Side-chain substitutions in a minibinder against PqqD

A cysteine in a short loop between two strands, with acidic and hydrophobic residues close by, marks the site examined here. The target was coenzyme PQQ synthesis protein D (PqqD) from Bacillota, and the binder was an 89-residue miniprotein. All structures and changes in binding were predicted, and none was measured.

Target sequence: MKYAIQPGVLLETVCDEHLLIATGEARGKVPYVKNLNETGAWFWQLFEKQLDLAQIEQQAIQTFHISAEQAHNALTAFFGKLQNDGYLIVPKE

Starting binder sequence: SLAKARRLRKLKADLDAMARVVAIVLPPSERAGPMRQIEAFRARNESYERSGKATLDELEALMNEEKNYKRAVLRSAGVPPIDDNDDNQ

Modelled complex:
């Protein structure tokens, strides 16, 4: 599944809290602020840098010393949750 | 010193980020109080930077004070705190 960031969503870090915030027209679609933990912020920042999911999984394996299955499951759950909440979208092909 | 300079830069960056968050999450009618407090923190930061006499303990105390204020504003705006046991991040 190929995700894109909902246009207008950004990550702001304030005093070690990582906040996903919708701006502009996205405020009506995602009116809530989501407070990501350190791992979630790390995933988001790599995705913002345009790494694909497989690249992020490989870096998670190296960084967190976890199996490929654990990395895949964590990333799938994270992106799926953000898509359900409106921070990510699945654009039409 | 380098440690003090680094802390003052972090404090400034955090206040700049907080001002952006206030502008996004609070309606215009609710921004004046938080912005006044942010400016008060900026003035304290600038005073320490200009004097060069703040101790590391004083800077750490200021960092904690700013953190506590930021969290209070976020909670009043309806942002829940981080749940470290939540695996749905």
């Amino acid at each position: 599944m190929k995700y894109a960031i909902q246009p207008g969503v950004l990550l702001e870090t304030v005093c070690d809290e990582h906040l996903l915030i919708a701006t502009g027209e996205a405020r009506g679609k995602v009116p809530y602020v989501k407070n990501l933990n350190e791992t979630g912020a790390w995933f988001w920042q790599l995705f913002e840098k345009q790494l694909d999911l497989a690249q992020i999984e490989q870096q998670a394996i190296q960084t967190f010393h976890i199996s490929a299955e654990q990395a895949h499951n964590a990333l799938t759950a994270f992106f799926g949750k953000l898509q359900n909440d409106g921070y990510l979208i699945v654009p039409k092909e | 010193s380098l440690a003090k300079a680094r802390r003052l830069r972090k404090l400034k960056a955090d206040l700049d980020a907080m001002a952006r968050v206030v502008a996004i999450v609070l309606p215009p009618s609710e921004r004046a109080g938080p912005m006044r407090q942010i400016e008060a923190f900026r003035a304290r930061n600038e005073s320490y930077e200009r004097s060069g006499k703040a101790t590391l303990d004083e800077l750490e105390a200021l960092m904690n004070e700013e953190k506590n204020y930021k969290r209070a504003v976020l909670r009043s705006a309806g942002v829940p705190p981080i749940d470290d046991n939540d695996d749905n991040q």

In the starting model, the binder's first and third helices flanked the target's Val14 and Cys15 and formed salt bridges with its Glu12, Asp16 and Glu17. The binder's tail lay against the target strand carrying Val33 and Asn35. Each trial altered the baseline, meaning the best binder up to that point.

Trial 1 put leucine in place of Pro81, in the tail's short strand. The variant showed essentially unchanged predicted binding. Proline had only grazed the target's Asn35, whereas leucine packed against its Val33. The binder also shifted, gaining a salt bridge from Lys67 to the target's Glu17 but losing packing on Cys15, Leu19 and Asn35, so gains and losses may have cancelled. The baseline was retained.

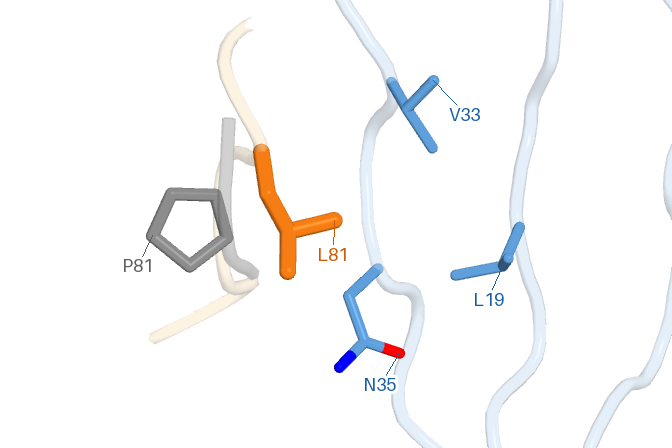
Leucine in place of Pro81 near the target's Leu19, Val33 and Asn35, with the earlier binder overlaid on the new pose (old side chain gray, new orange, target residues blue). Here and below, any dashes link polar atoms that lie close in one sampled model; the text counts only contacts that most of the models share.

Trial 2 combined valine in place of Ile24, in the first helix, with lysine in place of Glu66, in the third. This variant was predicted to be a weaker binder than the baseline and was discarded. Ile24 had rested on the target's Ile21 and Thr23, while Glu66 had scarcely reached Cys15. The shorter valine may have covered that patch less well, but no reliable complex emerged and either substitution could have been responsible.

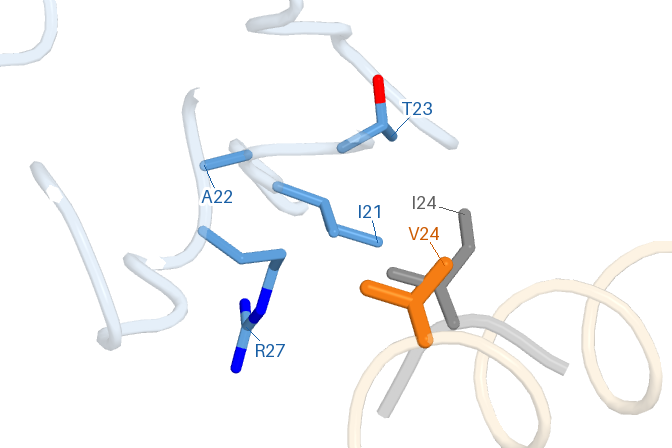
Valine in place of Ile24, near the target's Ile21, Thr23 and Arg27.

Trial 3 introduced glutamate in place of both Asp14, in the first helix, and Asn88, near the tail's end. Predicted affinity fell, and the baseline stood. Asp14 had packed on the target's Cys15 and hydrogen-bonded to its backbone, whereas Asn88 had no lasting partner. An extra methylene could have spoiled that bond, although the variant's placement was too uncertain to tell.

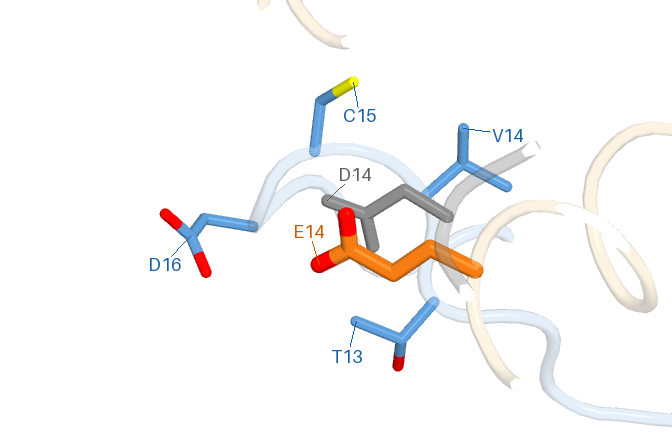
Glutamate in place of Asp14, beside the target's Val14, Cys15 and Asp16.

Trial 4 put leucine in place of Val25, in the first helix. The modelled interaction was about as strong as before, so valine stayed. Leucine packed on the target's Val33, which valine had only brushed, but this added contact evidently counted for little.

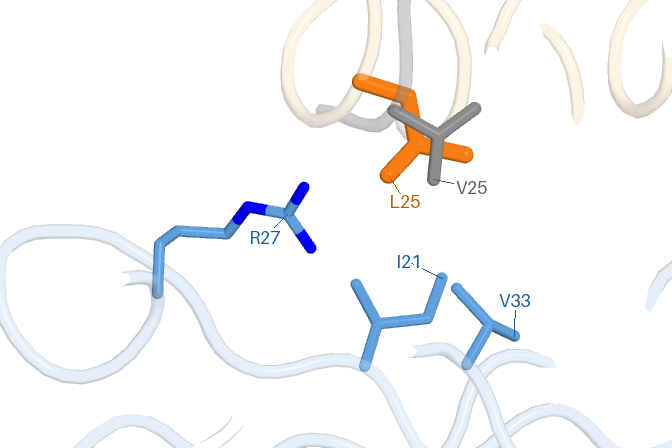
Leucine in place of Val25, with the target's Ile21, Arg27 and Val33.

Trial 5 paired tyrosine in place of Ala17, in the first helix, with leucine in place of Ile82, in the tail strand. The pair was likely a major setback for binding and was dropped. Ala17 had sat against the target's Val14, and Ile82 against its Asn35 and Asn37. The variant could not be placed reliably. A bulky ring may have crowded the helix, or leucine may have suited the strand less well than the β-branched isoleucine.

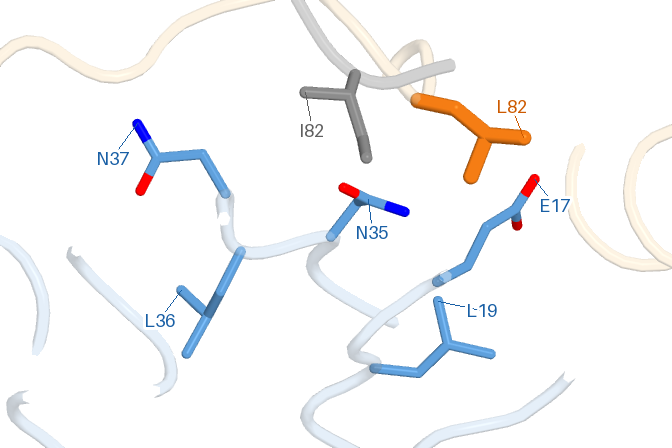
Leucine in place of Ile82, near the target's Asn35, Leu36 and Asn37.

Trial 6 placed two substitutions in the third helix, lysine in place of Met63 and isoleucine in place of Leu74. Predicted affinity increased, and the variant became the baseline. Ile74 kept leucine's contact with the target's Leu19 and also reached Val33, spanning two hydrophobic side chains. Neither residue at position 63 touched the target steadily. The binder also shifted and lost some tail packing, so the gain could not be assigned to one substitution.

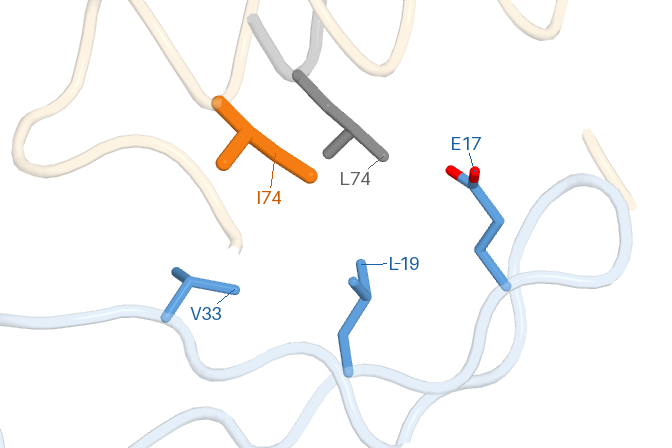
Isoleucine in place of Leu74, with the target's Glu17, Leu19 and Val33.

Trial 7 again put leucine in place of Pro81. This variant showed better predicted binding and was carried forward. Leucine packed on the target's Val33, where proline had made only glancing contact. The binder's Asp14 and Met18 gained packing on the target's Val14, and Lys63 on Cys15, while contacts with Ile21, Glu17 and Leu19 were lost. The contrast with trial 1 suggested that this leucine's value depended on the surrounding residues and pose.

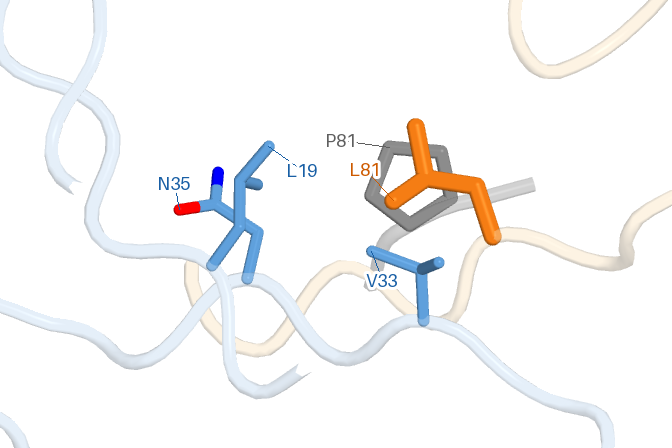
Leucine in place of Pro81, with the target's Leu19, Val33 and Asn35.

Trial 8 combined glutamate in place of Ser29, in the second helix, with leucine in place of Lys70, in the third. The variant was a stronger predicted binder and became the baseline. Position 29 had no steady target contact before or after. Lys70 had packed on the target's Val14 and Leu19, hydrogen-bonded to the Val14 backbone and formed a salt bridge with Glu17. Leucine kept only the Val14 packing, so the contacts did not explain the gain. Covering Val14 without burying a charge may have helped, but leucine was not tested alone.

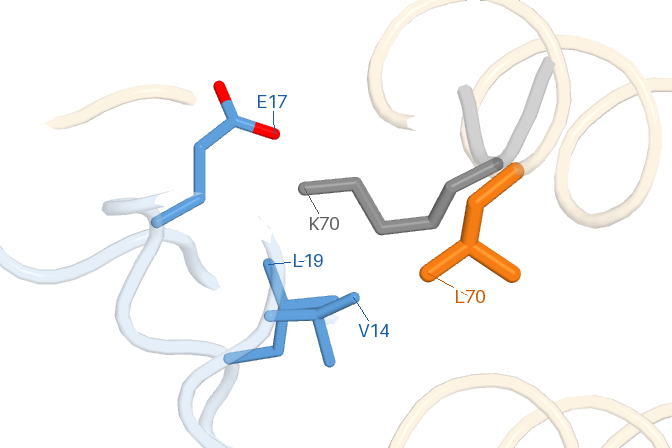
Leucine in place of Lys70, with the target's Val14, Glu17 and Leu19.

Trial 9 introduced lysine in place of Arg20, in the first helix, and valine in place of Pro80, in the loop before the tail strand. Predicted affinity fell sharply, and neither was kept. Arg20 had formed a salt bridge with the target's Glu12, while Pro80 had packed on its Tyr32 and made a backbone hydrogen bond with Val33. No dependable complex was obtained. Either arginine's broad guanidinium group or proline's rigidity may have been needed.

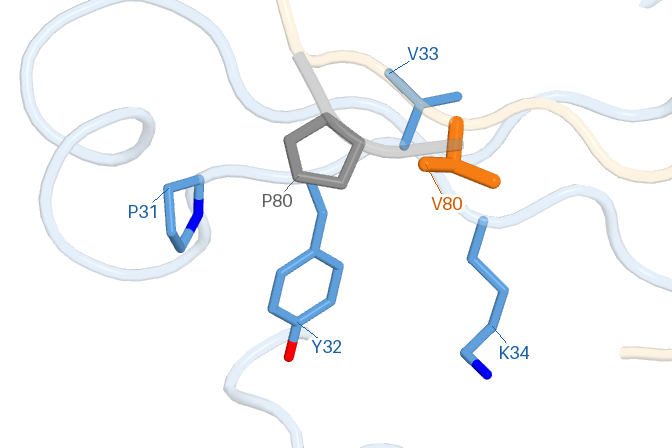
Valine in place of Pro80, overlaid on the earlier pose beside the target's Tyr32 and Val33.

Trial 10 put leucine in place of Lys63 and arginine in place of Lys67, both in the third helix. The modelled interaction was severely undermined, and the baseline stood. By this stage Lys63 packed on the target's Cys15 and Asp16 and formed a salt bridge with the latter, and Lys67 lay against Glu17. The variant found no convincing position. Losing the charge at 63 was a plausible cause, though the arginine could have contributed.

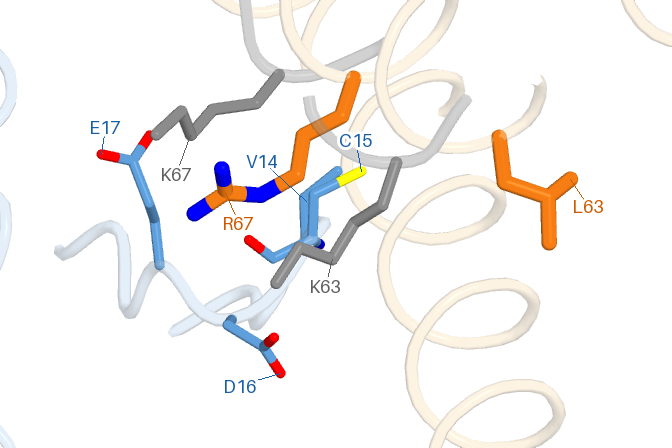
Leucine in place of Lys63 and arginine in place of Lys67, overlaid on the earlier pose near the target's Cys15, Asp16 and Glu17.

Trial 11 paired valine in place of Ala17 with leucine in place of Arg71, in the third helix. This was likely a setback for binding and was not adopted. Valine packed on the target's Glu12 and Val14, which alanine now barely reached. Leucine, however, gave up arginine's salt bridge with Glu17, and the binder's Met18 lost contact with Val14. These losses may have outweighed the new packing.

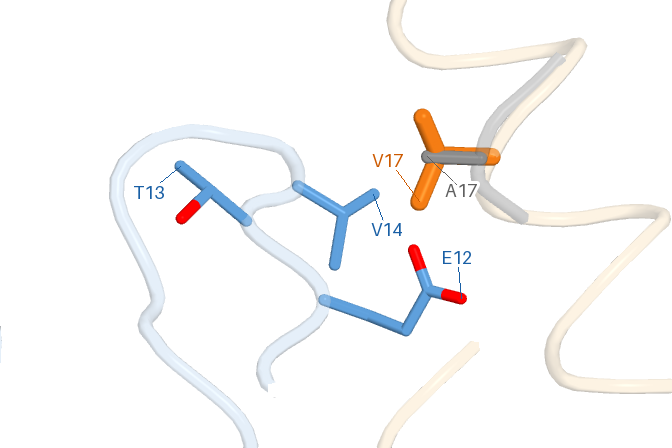
Valine in place of Ala17, with the target's Glu12, Thr13 and Val14.

Trial 12 put phenylalanine in place of Lys63. Predicted affinity decreased greatly, so lysine stayed. An aromatic ring could not reproduce the salt bridge with the target's Asp16, and the model gave no trustworthy placement. As a single substitution, this supported the inference from trial 10 that the current pose favored a positive charge here.

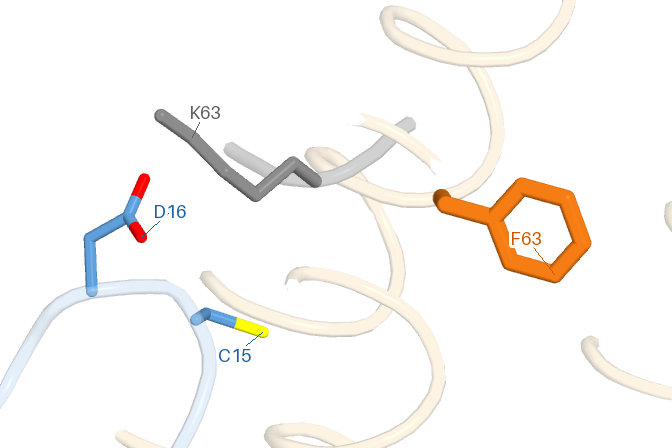
Phenylalanine in place of Lys63, overlaid on the earlier pose beside the target's Cys15 and Asp16.

Trial 13 combined phenylalanine in place of Lys63 with glutamate in place of Asp84, in the tail. The variant showed far poorer predicted binding and was discarded. Asp84 had packed on the target's Lys34 and Leu36, with a salt bridge to Lys34 and a backbone hydrogen bond to Asn35. The complex was again unresolved. Because phenylalanine alone had a similar effect, little could be learned about the glutamate.

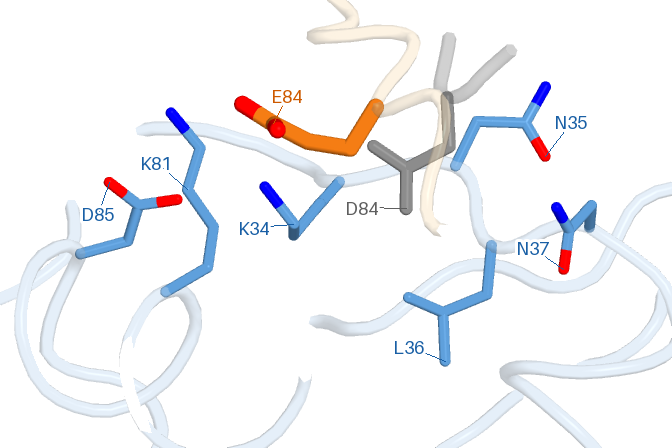
Glutamate in place of Asp84, near the target's Lys34, Asn35 and Leu36.

Trial 14 introduced threonine in place of Asp14 and asparagine in place of Arg20. The variant was a much weaker predicted binder, and the baseline was retained. Threonine still packed on the target's Val14 and Cys15 but lacked the hydrogen bond to the Cys15 backbone. The short, neutral asparagine lost the Glu12 salt bridge. The binder's Lys67 also replaced Lys10 as a partner for Asp16. Losing several polar anchors together probably accounted for the drop.

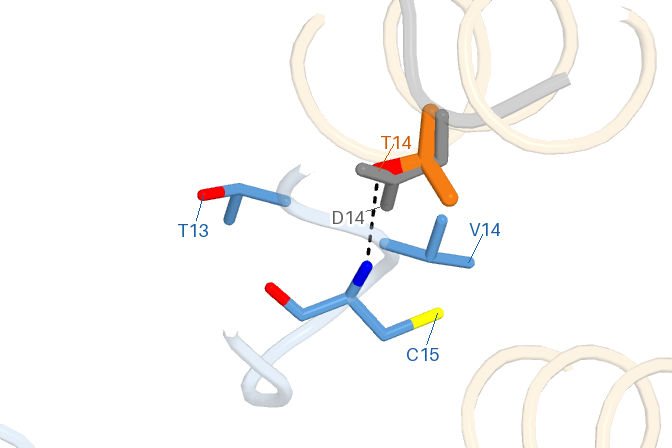
Threonine in place of Asp14, with the target's Thr13, Val14 and Cys15.

Trial 15 put histidine in place of Ile74. Predicted affinity fell, and isoleucine was kept. Histidine packed on the target's Val33, whereas isoleucine by now only skimmed Leu19 and Val33. However, the binder's Val79 lost its packing on Tyr32 and Val33, and Lys63 its packing on Asp16. The polar ring may have fitted this hydrophobic patch poorly and displaced the nearby loop.

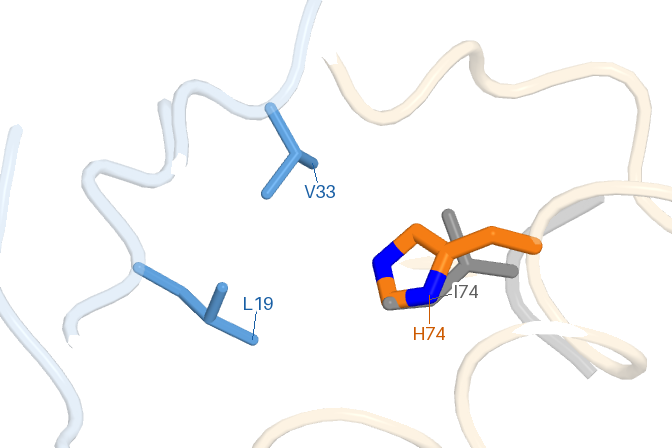
Histidine in place of Ile74, with the target's Leu19 and Val33.

Trial 16 put tyrosine in place of Leu81. The modelled interaction remained about as strong, and the baseline stood. Tyrosine exchanged packing on the target's Val33 for packing on Leu19 and Asn35, and hydrogen-bonded to Glu17 and Asn35. Exposed hydrogen bonds compete with water, which may explain why they brought no clear gain.

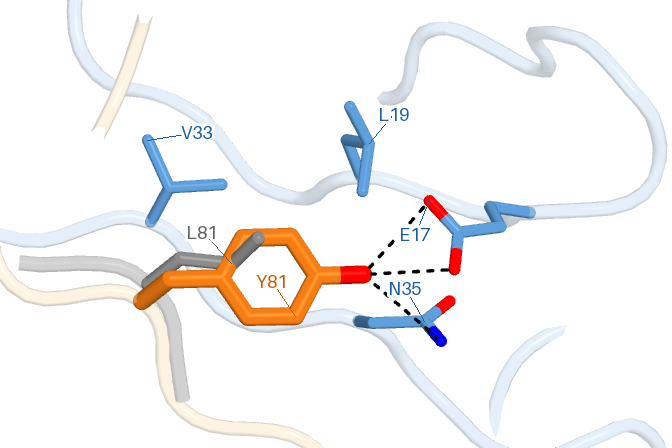
Tyrosine in place of Leu81, with the target's Glu17, Leu19, Val33 and Asn35.

The best design was that of trial 8, carrying Glu29, Lys63, Leu70, Ile74 and Leu81. Its interface was modelled with confidence, and its predicted binding was far better than that of the starting binder.

Final binder sequence: SLAKARRLRKLKADLDAMARVVAIVLPPEERAGPMRQIEAFRARNESYERSGKATLDELEALKNEEKNYLRAVIRSAGVPLIDDNDDNQ

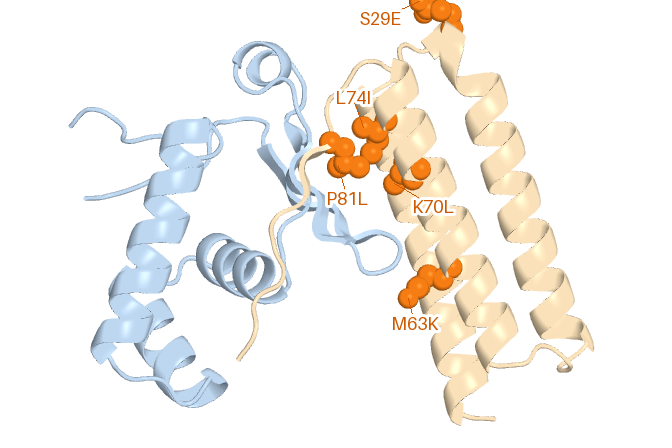
The final complex, with the target pale blue, the binder pale orange and side chains differing from the start as orange spheres.

Overall, the predictions favored hydrophobic packing bordered by complementary charge. The target's Val14 was covered by the binder's Met18 and Leu70, and its Cys15 backbone was hydrogen-bonded by the binder's Asp14. The target's Glu12, Asp16 and Glu17 were matched by long basic side chains, respectively Arg20, Lys10 with Lys63, and Arg71. Among these, only Lys63 was tested alone.

The preferred designs also kept Ile24 on the target's Ile21 and Thr23, isoleucine at 74, and leucine or tyrosine at 81. Binder residues 80 to 84 ran along the target's strand through backbone hydrogen bonds, with Pro80 on Tyr32 and Asp84 paired to Lys34. The predictions argued against phenylalanine at 63 and histidine at 74 and, less directly, against replacing Asp14, Arg20 or Arg71 or enlarging Ala17. Additional contacts alone did not reliably improve predicted binding.